# Nanobody variants against an RNA 2',3'-cyclic phosphodiesterase

The target was an RNA 2',3'-cyclic phosphodiesterase from Streptomycetaceae.

Target sequence: MRLFAAVLPPPAATVELAAAVAPLHALPGADQLTWTGRAGWHFTLAFYGEVEPETLPELYTRLGRAAHRNGAFQLRLKGGGTFSNRVLWAGASGGLPPMRRLAESAAAAGRRAGVSMEQHRVYTPHLTIARNRTDIDLAPYAAALATFEGQAWRAGELSLVRSNPPQPGVPGARPRYDTLTSWPLGE

Starting nanobody, numbered sequentially rather than by an antibody scheme: QVQLQESGGGLVQPGGSLRLSCTASESILSFDAMGWYRQISGKERELVARIFIETGFTDYSDSVKGRFTITRDNTKNTVYLQMNSLKRGDTAVYYCNAERDNDGLFGDIWGQGTQVTVSS

Predicted structure:
């Protein structure tokens, strides 16, 4: 299974983001982007890749410990950005230091469970809204999100999510995400 | 774990040409972009050329534009850098790079580097 650890924004936050994203669909080229469905909105903390069934019990145990050792924190959705004109994302503010610590704990849980993990850039919390597989410029899209700021919400759970890649050869196919389990963060 | 293997570096005179190759251990269609960075002695690693795998769109630093060409062969999982009209200032270690977004986690994969020396 292709797995990752995440923080999932609550429905109230996704309602706010949906309202901010809706006008972007009127911008030139919007129909050529691959938009992440609202149900798939998440903040990735650690990516595990393909995880064998034999590794799952240890990964579950380690993630439960990581969740217990990290306290809940406040987040809000804020602003927008791009990655190399290929990913349009919404940003976060609030409890960024505890969020980074949780991401480090989730990555360590994977390594200690024996997951072979890729190196990544310095952790930058972001929520993917769309992917660009064309030469359309994403800068106007990110600029339209620059003033967006949602209300604060409590990040109180660590979730393990299965990524189901888009079906090959199906036009308009999107990745699907299934939450396998969640652990409450510590007090 | 994905690996990138570079080849084609070496010693060349000013005005000469070299072709670098970078072969990935898996399909390059799994990446968002591949490219070449270089580290000139005493300086930070800098972008030289990048190709976006899905679109074929290319991005070049100003210092190499018009002299270097990045291309790819998807069937061989290989990216090439054709370096023409080489200058002494192009002397550097050249690194292959592959970028991808892993379900919202940005990642980089780096080759070991290959030395290019432009000297007479």
């Amino acid at each position: 299974m292709r797995l990752f650890a995440a923080v999932l924004p609550p429905p109230a936050a996704t309602v706010e983001l949906a309202a901010a994203v809706a006008p972007l669909h009127a911008l030139p080229g919007a129909d050529q982007l691959t938009w992440t469905g609202r149900a798939g909105w998440h903040f990735t903390l650690a990516f595990y890749g393909e995880v064998e069934p034999e590794t799952l019990p240890e990964l579950y145990t380690r993630l439960g410990r990581a969740a217990h050792r990290n306290g809940a924190f406040q987040l809000r959705l804020k602003g927008g950005g791009t990655f190399s004109n290929r990913v349009l994302w919404a940003g976060a503010s609030g409890g960024l230091p505890p969020m980074r610590r949780l991401a480090e704990s989730a990555a360590a849980a994977g390594r200690r469970a024996g997951v072979s993990m890729e190196q990544h850039r310095v952790y930058t919390p972001h929520l993917t809204i769309a992917r660009n597989r064309t030469d359309i410029d994403l800068a106007p899209y990110a600029a339209a999100l620059a003033t967006f700021e949602g209300q604060a919400w409590r990040a109180g759970e660590l979730s393990l999510v299965r990524s189901n890649p888009p079906q090959p050869g199906v036009p308009g196919a999107r990745p699907r995400y299934d939450t396998l389990t969640s652990w409450p963060l510590g007090e | 774990q994905v690996q990138l293997q570079e080849s084609g570096g070496g010693l060349v005179q000013p005005g000469g040409s070299l072709r670098l190759s970078c072969t990935a251990s898996e399909s390059i269609l799994s990446f968002d972009a591949m490219g070449w960075y270089r580290q000139i002695s005493g300086k930070e690693r800098e972008l030289v050329a990048r190709i976006f795998i899905e679109t074929g769109f290319t991005d070049y630093s100003d210092s190499v534009k018009g002299r270097f060409t990045i291309t790819r062969d998807n069937t061989k999982n290989t990216v090439y850098l054709q370096m023409n009209s080489l200058k002494r200032g192009d002397t550097a270690v050249y690194y292959c790079n592959a970028e991808r977004d892993n379900d919202g986690l940005f990642g980089d994969i780096w080759g070991q580097g290959t030395q290019v020396t432009v000297s007479s």

All structures and binding effects reported here were predicted by computation, and none was measured.

## Variant 1: D59R

The D59R variant was predicted to bind less tightly than the starting design. In the binder's CDR2, Asp59 had made no lasting contact, and Arg59 only grazed target Asn85, Asp135 and Ile136. Binder Glu54 gained a salt bridge to target Arg133, but binder Thr55 and Asp108 no longer rested against target Thr134 and Arg121, respectively. Those losses may have outweighed the gain, and the swap was dropped.

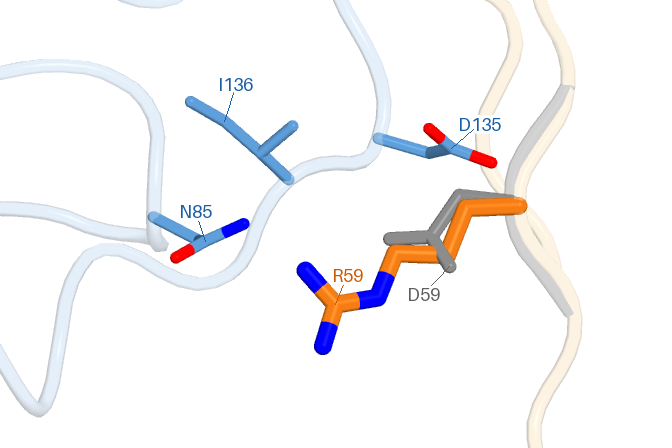
D59R near target Asn85, Asp135 and Ile136, with the old binder overlaid on the new pose, the old side chain gray, the new one orange and target residues blue. Dashes in these pictures mark polar contacts in a single prediction; the text goes by what most predictions agree on, which may be fewer bonds.

## Variant 2: A33S and E99D

With A33S and E99D applied, predicted binding was sharply reduced. Binder Ala33 in CDR1 had brushed target Arg86, while Glu99 in CDR3 had formed a salt bridge with target Arg121. Aspartate keeps the charge with a shorter reach, and serine adds a hydroxyl. The variant could not be placed reliably on the target, so neither swap could be singled out, and the starting design stayed.

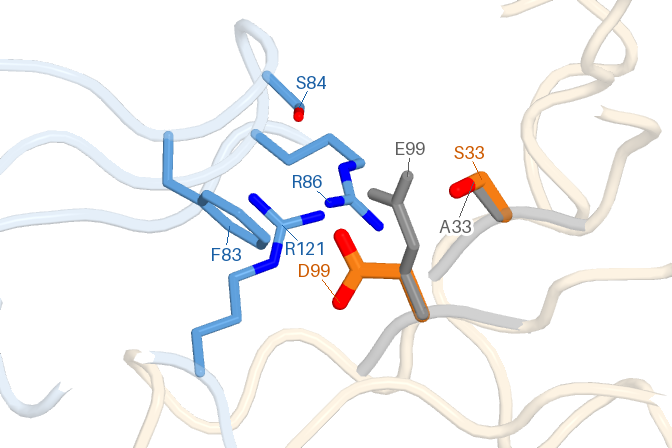
E99D and A33S, overlaid on the earlier pose, with target Phe83, Ser84, Arg86 and Arg121.

## Variant 3: T55S, D59R and E99D

Against the target, the form with T55S, D59R and E99D performed far worse in the prediction than the starting design. T55S removed a methyl group from a CDR2 residue that had leaned on target Thr134. No dependable binding mode emerged to show how Ser55, Arg59 or Asp99 behaved, and the combination was discarded.

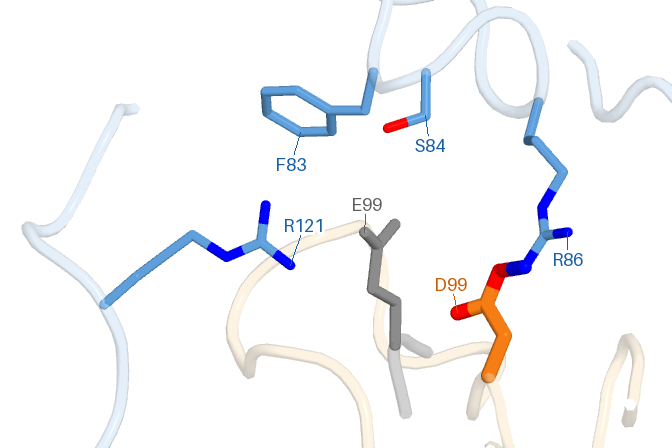
E99D with target Phe83, Ser84, Arg86 and Arg121.

## Variant 4: F57K, D59R and E99D

The predicted outcome of F57K, D59R and E99D was an improvement in target engagement. The binder's position 99 changed partners: glutamate had paired with target Arg121, whereas aspartate paired with Arg86. Binder Arg59 settled against target Asp135. Binder Ala33 and Arg50 also met Arg86, and Arg50 hydrogen-bonded to the target's Ser84 backbone. In exchange, binder Glu54, Thr55 and Asn102 lost contacts with target Arg133, Thr134 and Glu118, respectively.

Neither phenylalanine nor lysine at CDR2 position 57 touched the target consistently, so the contacts did not explain its role. Because D59R and E99D had both appeared in poorer variants, the gain seemed to depend on the combination. All three swaps were carried forward as the best design so far.

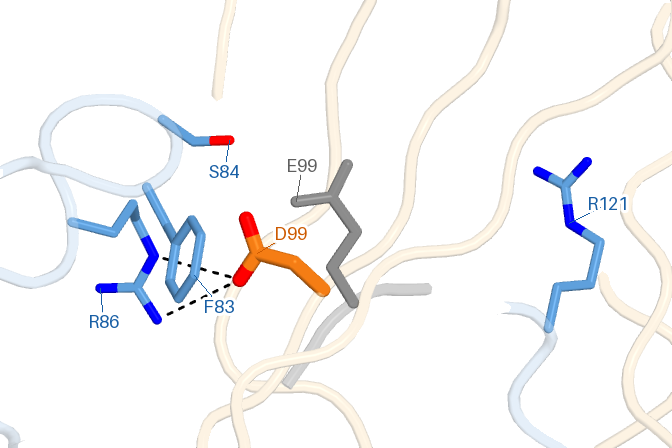
E99D shown among target Phe83, Ser84, Arg86 and Arg121.

## Variant 5: R59K

Carrying R59K, the binder was predicted to be much weaker than the best design so far. Its Arg59 had lain against target Asp135, and with lysine the complex could not be modelled with confidence. Positive charge alone was apparently insufficient, perhaps because lysine lacks arginine's reach and broad guanidinium group. Arg59 was retained.

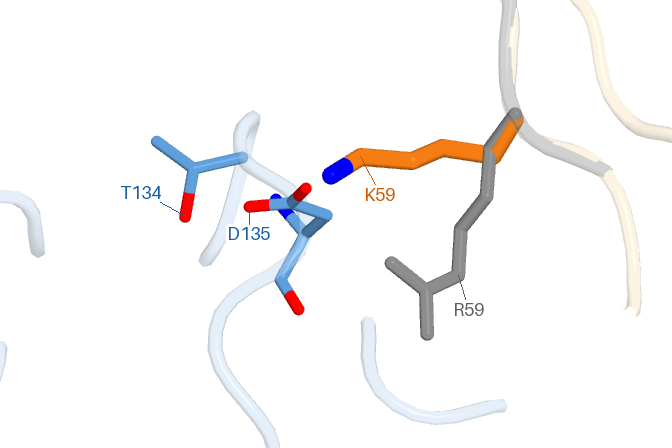
R59K, overlaid on the earlier pose, beside target Thr134 and Asp135.

## Variant 6: G107E

When G107E was applied, predicted binding stayed about flat. Gly107 in the binder's CDR3 had had no regular partner, and glutamate brought a negative charge close to the target's own Glu118. Binder Asp99 also fitted more closely against target Arg86. Any repulsion seemed small or compensated, and the swap was not kept at this point.

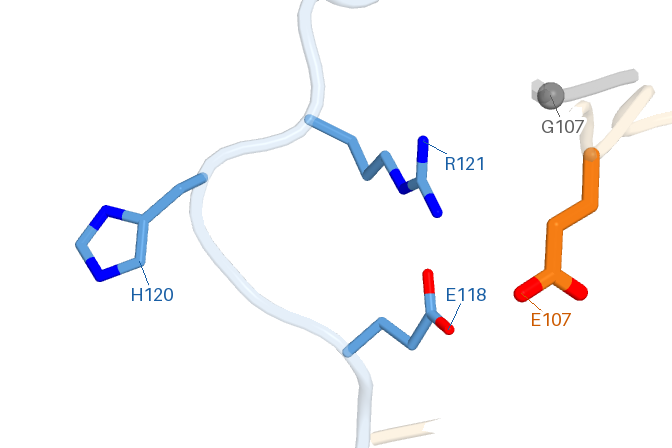
G107E near target Glu118, His120 and Arg121.

## Variant 7: L105F

The L105F variant was predicted to bind about as tightly as the best design so far. In the binder's CDR3, Leu105 had touched target Thr44 and Tyr123, while phenylalanine kept Thr44 and exchanged Tyr123 for Phe47. Added contacts elsewhere, including binder Phe52 with target Thr134, brought no net benefit. The site appeared to accept either hydrophobic side chain, and leucine stayed.

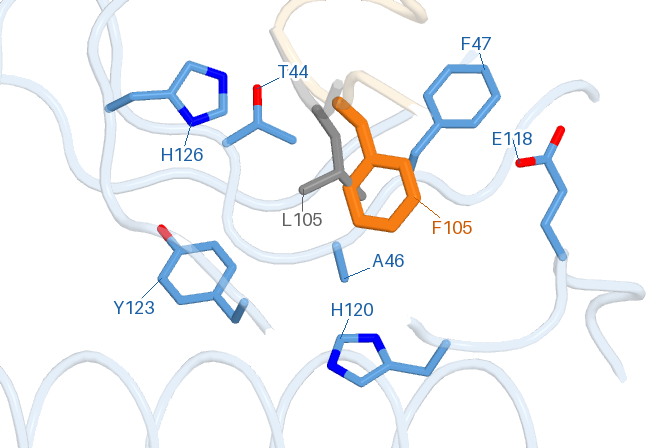
L105F among target Thr44, Ala46, Phe47, Glu118, His120, Tyr123 and His126.

## Variant 8: N102E

With N102E applied, modelled binding was greatly reduced. Asn102 in the binder's CDR3 had rested on target Phe47, and the glutamate variant had no trustworthy placement. A longer, charged side chain may have been unwelcome beside that ring and near target Glu118, to which Asn102 had hydrogen-bonded in the starting design. Asparagine was retained.

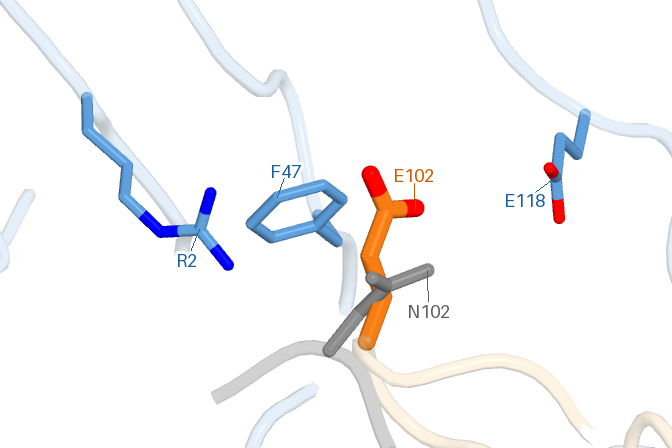
N102E, overlaid on the earlier pose, with target Arg2, Phe47 and Glu118.

## Variant 9: L105F and G107E

The form combining L105F and G107E performed on a par with the best design so far in the prediction. Binder Phe105 touched target Thr44, Phe47 and His120 in place of leucine's Thr44 and Tyr123, and Glu107 lay against the like-charged target Glu118. Binder Asn102 and Asp103 gained hydrogen bonds to target Arg2 and Tyr177, respectively. Despite these additions, the swaps were as neutral together as apart, and the pair was not adopted.

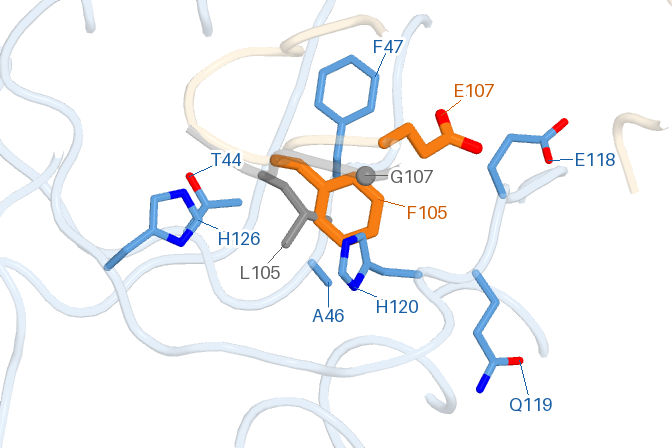
L105F and G107E with target Thr44, Ala46, Phe47, Glu118, Gln119, His120 and His126.

## Variant 10: F52L

The predicted outcome of F52L was a large loss of engagement. Phe52 in the binder's CDR2 had contacted both target Arg86 and Arg133, but leucine reached only Arg133. A flat aromatic face suits arginine side chains, and the smaller, branched leucine probably could not replace it. A new salt bridge from binder Glu54 to Arg133 and added contacts at binder Leu105 did not compensate, so Phe52 stayed.

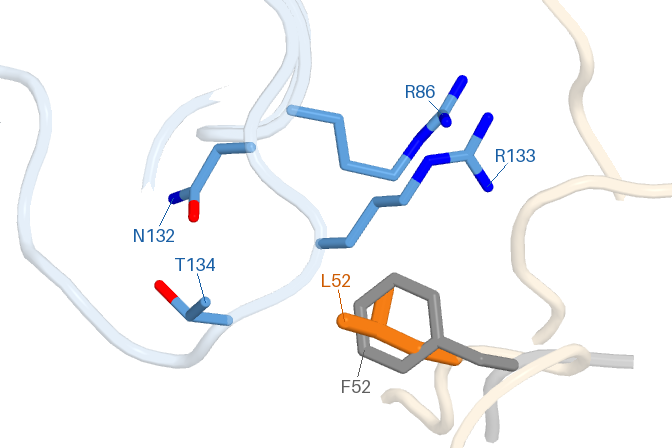
F52L with target Arg86, Asn132, Arg133 and Thr134.

## Variant 11: A33S and L105F

Carrying A33S and L105F, the binder was predicted to be weaker than the best design so far. Its Ala33 had sat against target Arg86, which serine merely skimmed, and binder Arg50 lost its contacts with Arg86 and the target's Ser84 backbone. Binder Phe105 spread across target Thr44, Ala46, Phe47 and His120. Since L105F alone had been neutral, A33S was the likelier cause, possibly because its hydroxyl disturbed the fit around Arg86. Neither swap was kept.

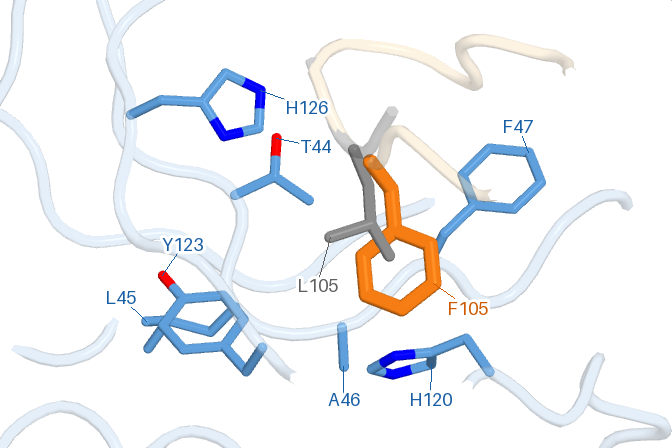
L105F among target Thr44, Leu45, Ala46, Phe47, His120, Tyr123 and His126.

## Variant 12: D32I and G107E

When D32I and G107E were applied, predicted binding went up. Asp32 in the binder's CDR1 had formed a salt bridge with target Arg86, whereas isoleucine lay against both Arg86 and Arg131. Arginine has a hydrocarbon stem that can support a nonpolar neighbor, which may explain why the salt bridge was dispensable. Binder Glu107 again sat near target Glu118.

Binder Arg50 gained a salt bridge to target Asp135 while giving up its hydrogen bond to Ser84, and binder Phe52 extended to target Asn132 and Thr134. Binder Ala33 and Leu105 lost contact with target Arg86 and Thr44, respectively. G107E alone had been neutral, which pointed toward D32I, although that swap was never tested by itself. Both entered the best design so far.

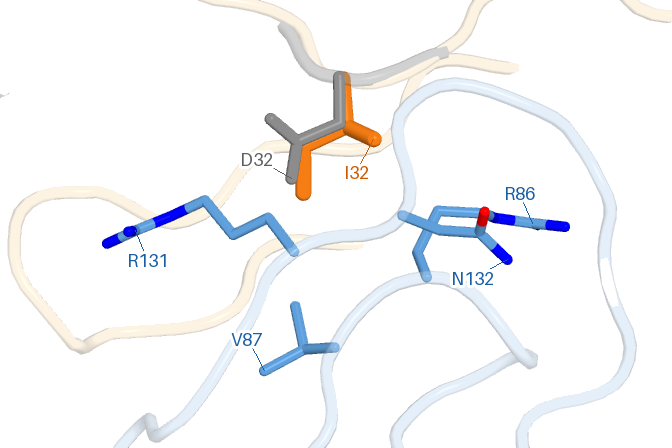
D32I, with the old binder overlaid on the new pose, beside target Arg86, Val87, Arg131 and Asn132.

## Variant 13: I32K

The I32K variant was predicted to bind far less tightly than the best design so far. Binder Ile32 had nestled against target Arg86 and Arg131, and lysine left the binding mode unresolved. This position had accommodated both an acidic and a nonpolar residue, so repulsion between lysine and the arginines was a plausible explanation. Isoleucine stayed.

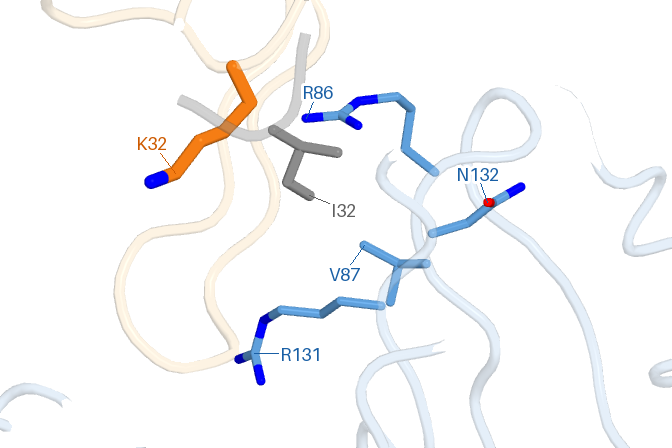
I32K with target Arg86, Val87, Arg131 and Asn132.

## Variant 14: N102Y, D103Y and G104S

With N102Y, D103Y and G104S applied, predicted binding was severely reduced. These CDR3 residues had been closely engaged with the target. Binder Asn102 had hydrogen-bonded to target Arg2 and touched Phe47. Binder Asp103 had formed a salt bridge with Arg2, contacted target Phe4 and Phe47, and hydrogen-bonded to Ser163 and Tyr177, with backbone hydrogen bonds to His42 and Thr44. Binder Gly104 had made a backbone hydrogen bond with target His126.

No credible complex was obtained for the variant. Lost charge, added bulk or restricted backbone freedom could each have contributed, and all three swaps were discarded.

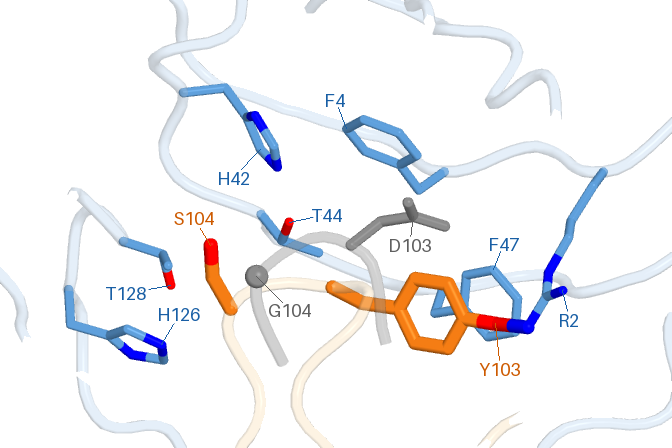
D103Y and G104S with target Arg2, Phe4, His42, Thr44, Phe47, His126 and Thr128.

## Variant 15: R50G

Against the target, the R50G form performed far worse in the prediction than the best design so far. Arg50 in the binder's CDR2 had formed a salt bridge with target Asp135 and lain against Arg86 despite their like charges. Glycine made no lasting contact. Binder Ile32, Phe52 and Glu54 also lost contact with target Arg131, Asn132 and Arg133, respectively, and binder Arg59 came near the positive Arg86. Arg50 seemed to support the surrounding interface and was retained.

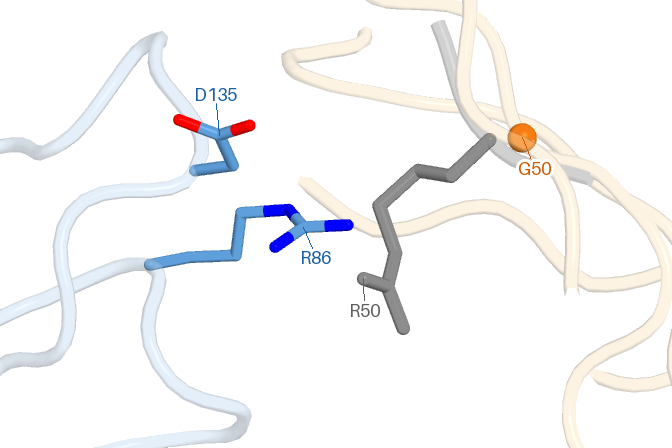
R50G with target Arg86 and Asp135.

## Variant 16: F52L

On the updated binder, the predicted outcome of F52L was a steep loss. Its Phe52 had by then come to span target Arg86, Asn132, Arg133, Thr134 and Asp135, and the leucine variant could not be positioned with any certainty. Together with variant 10, this suggested that hydrophobicity alone could not substitute for the broad ring. Phenylalanine stayed.

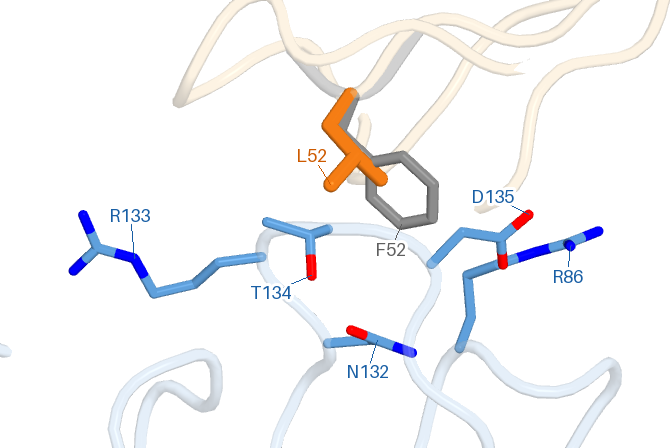
F52L, overlaid on the earlier pose, with target Arg86, Asn132, Arg133, Thr134 and Asp135.

## Variant 17: F106Y

Carrying F106Y, the binder was predicted to be stronger than the best design so far. Phe106 in its CDR3 had contacted target Phe83, Ser84 and Val87, and tyrosine kept the hydrophobic contacts with Phe83 and Val87. No hydrogen bond appeared for the added hydroxyl, so the contacts did not explain the gain. The swap was kept.

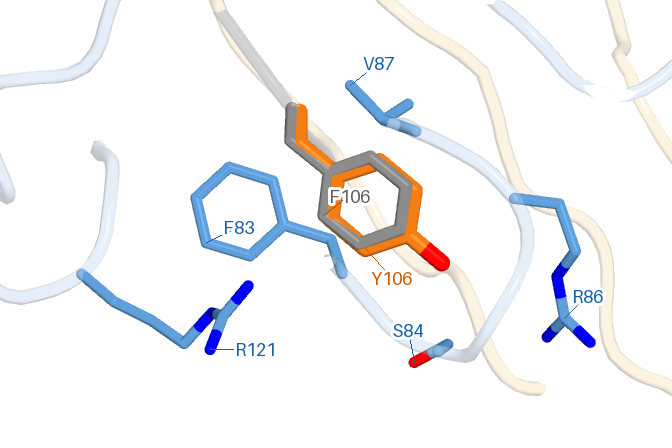
F106Y with target Phe83, Ser84, Arg86, Val87 and Arg121.

## The resulting design and the target's preferences

Variant 17 was the best design overall, carrying D32I, F57K, D59R, E99D, F106Y and G107E. It was predicted to bind far better than the starting nanobody, with a confidently modelled interface.

Final sequence: QVQLQESGGGLVQPGGSLRLSCTASESILSFIAMGWYRQISGKERELVARIFIETGKTRYSDSVKGRFTITRDNTKNTVYLQMNSLKRGDTAVYYCNADRDNDGLYEDIWGQGTQVTVSS

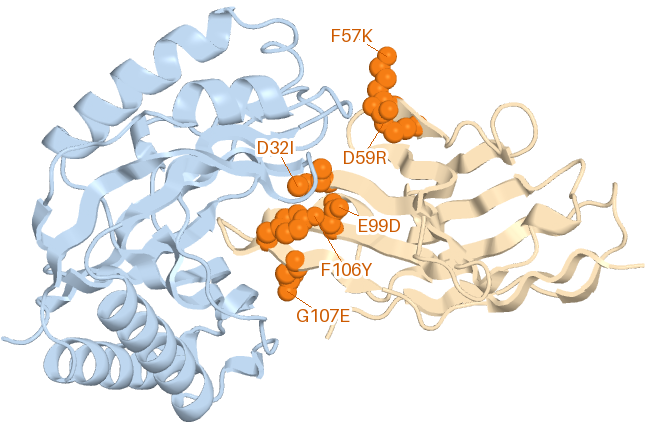
The whole final complex, with the target pale blue, the binder pale orange and side chains that differ from the start as orange spheres.

Around target Arg86, the predictions favored a nonpolar isoleucine at binder position 32, alanine at 33 and an aromatic ring at 52 that also covered target Asn132 through Asp135. They favored arginines at binder positions 50 and 59, both of which ended in salt bridges with target Asp135. Asp99 supplied a negative partner for Arg86, although Asp99 and Arg59 were introduced to advantage only together with Lys57, which finally rested against target Thr134.

In CDR3, the predictions favored keeping the compact Asn102, Asp103 and Gly104 segment, with its acidic group paired to target Arg2. Binder position 105 accepted leucine or phenylalanine, 106 preferred tyrosine to phenylalanine beside target Phe83 and Val87, and 107 tolerated glycine or glutamate.

The predictions argued against lysine at binder position 32 or 59, removing the side chain at 50, leucine at 52, glutamate at 102 and a bulky replacement of the 102–104 segment. Less directly, they also disfavored serine at 33.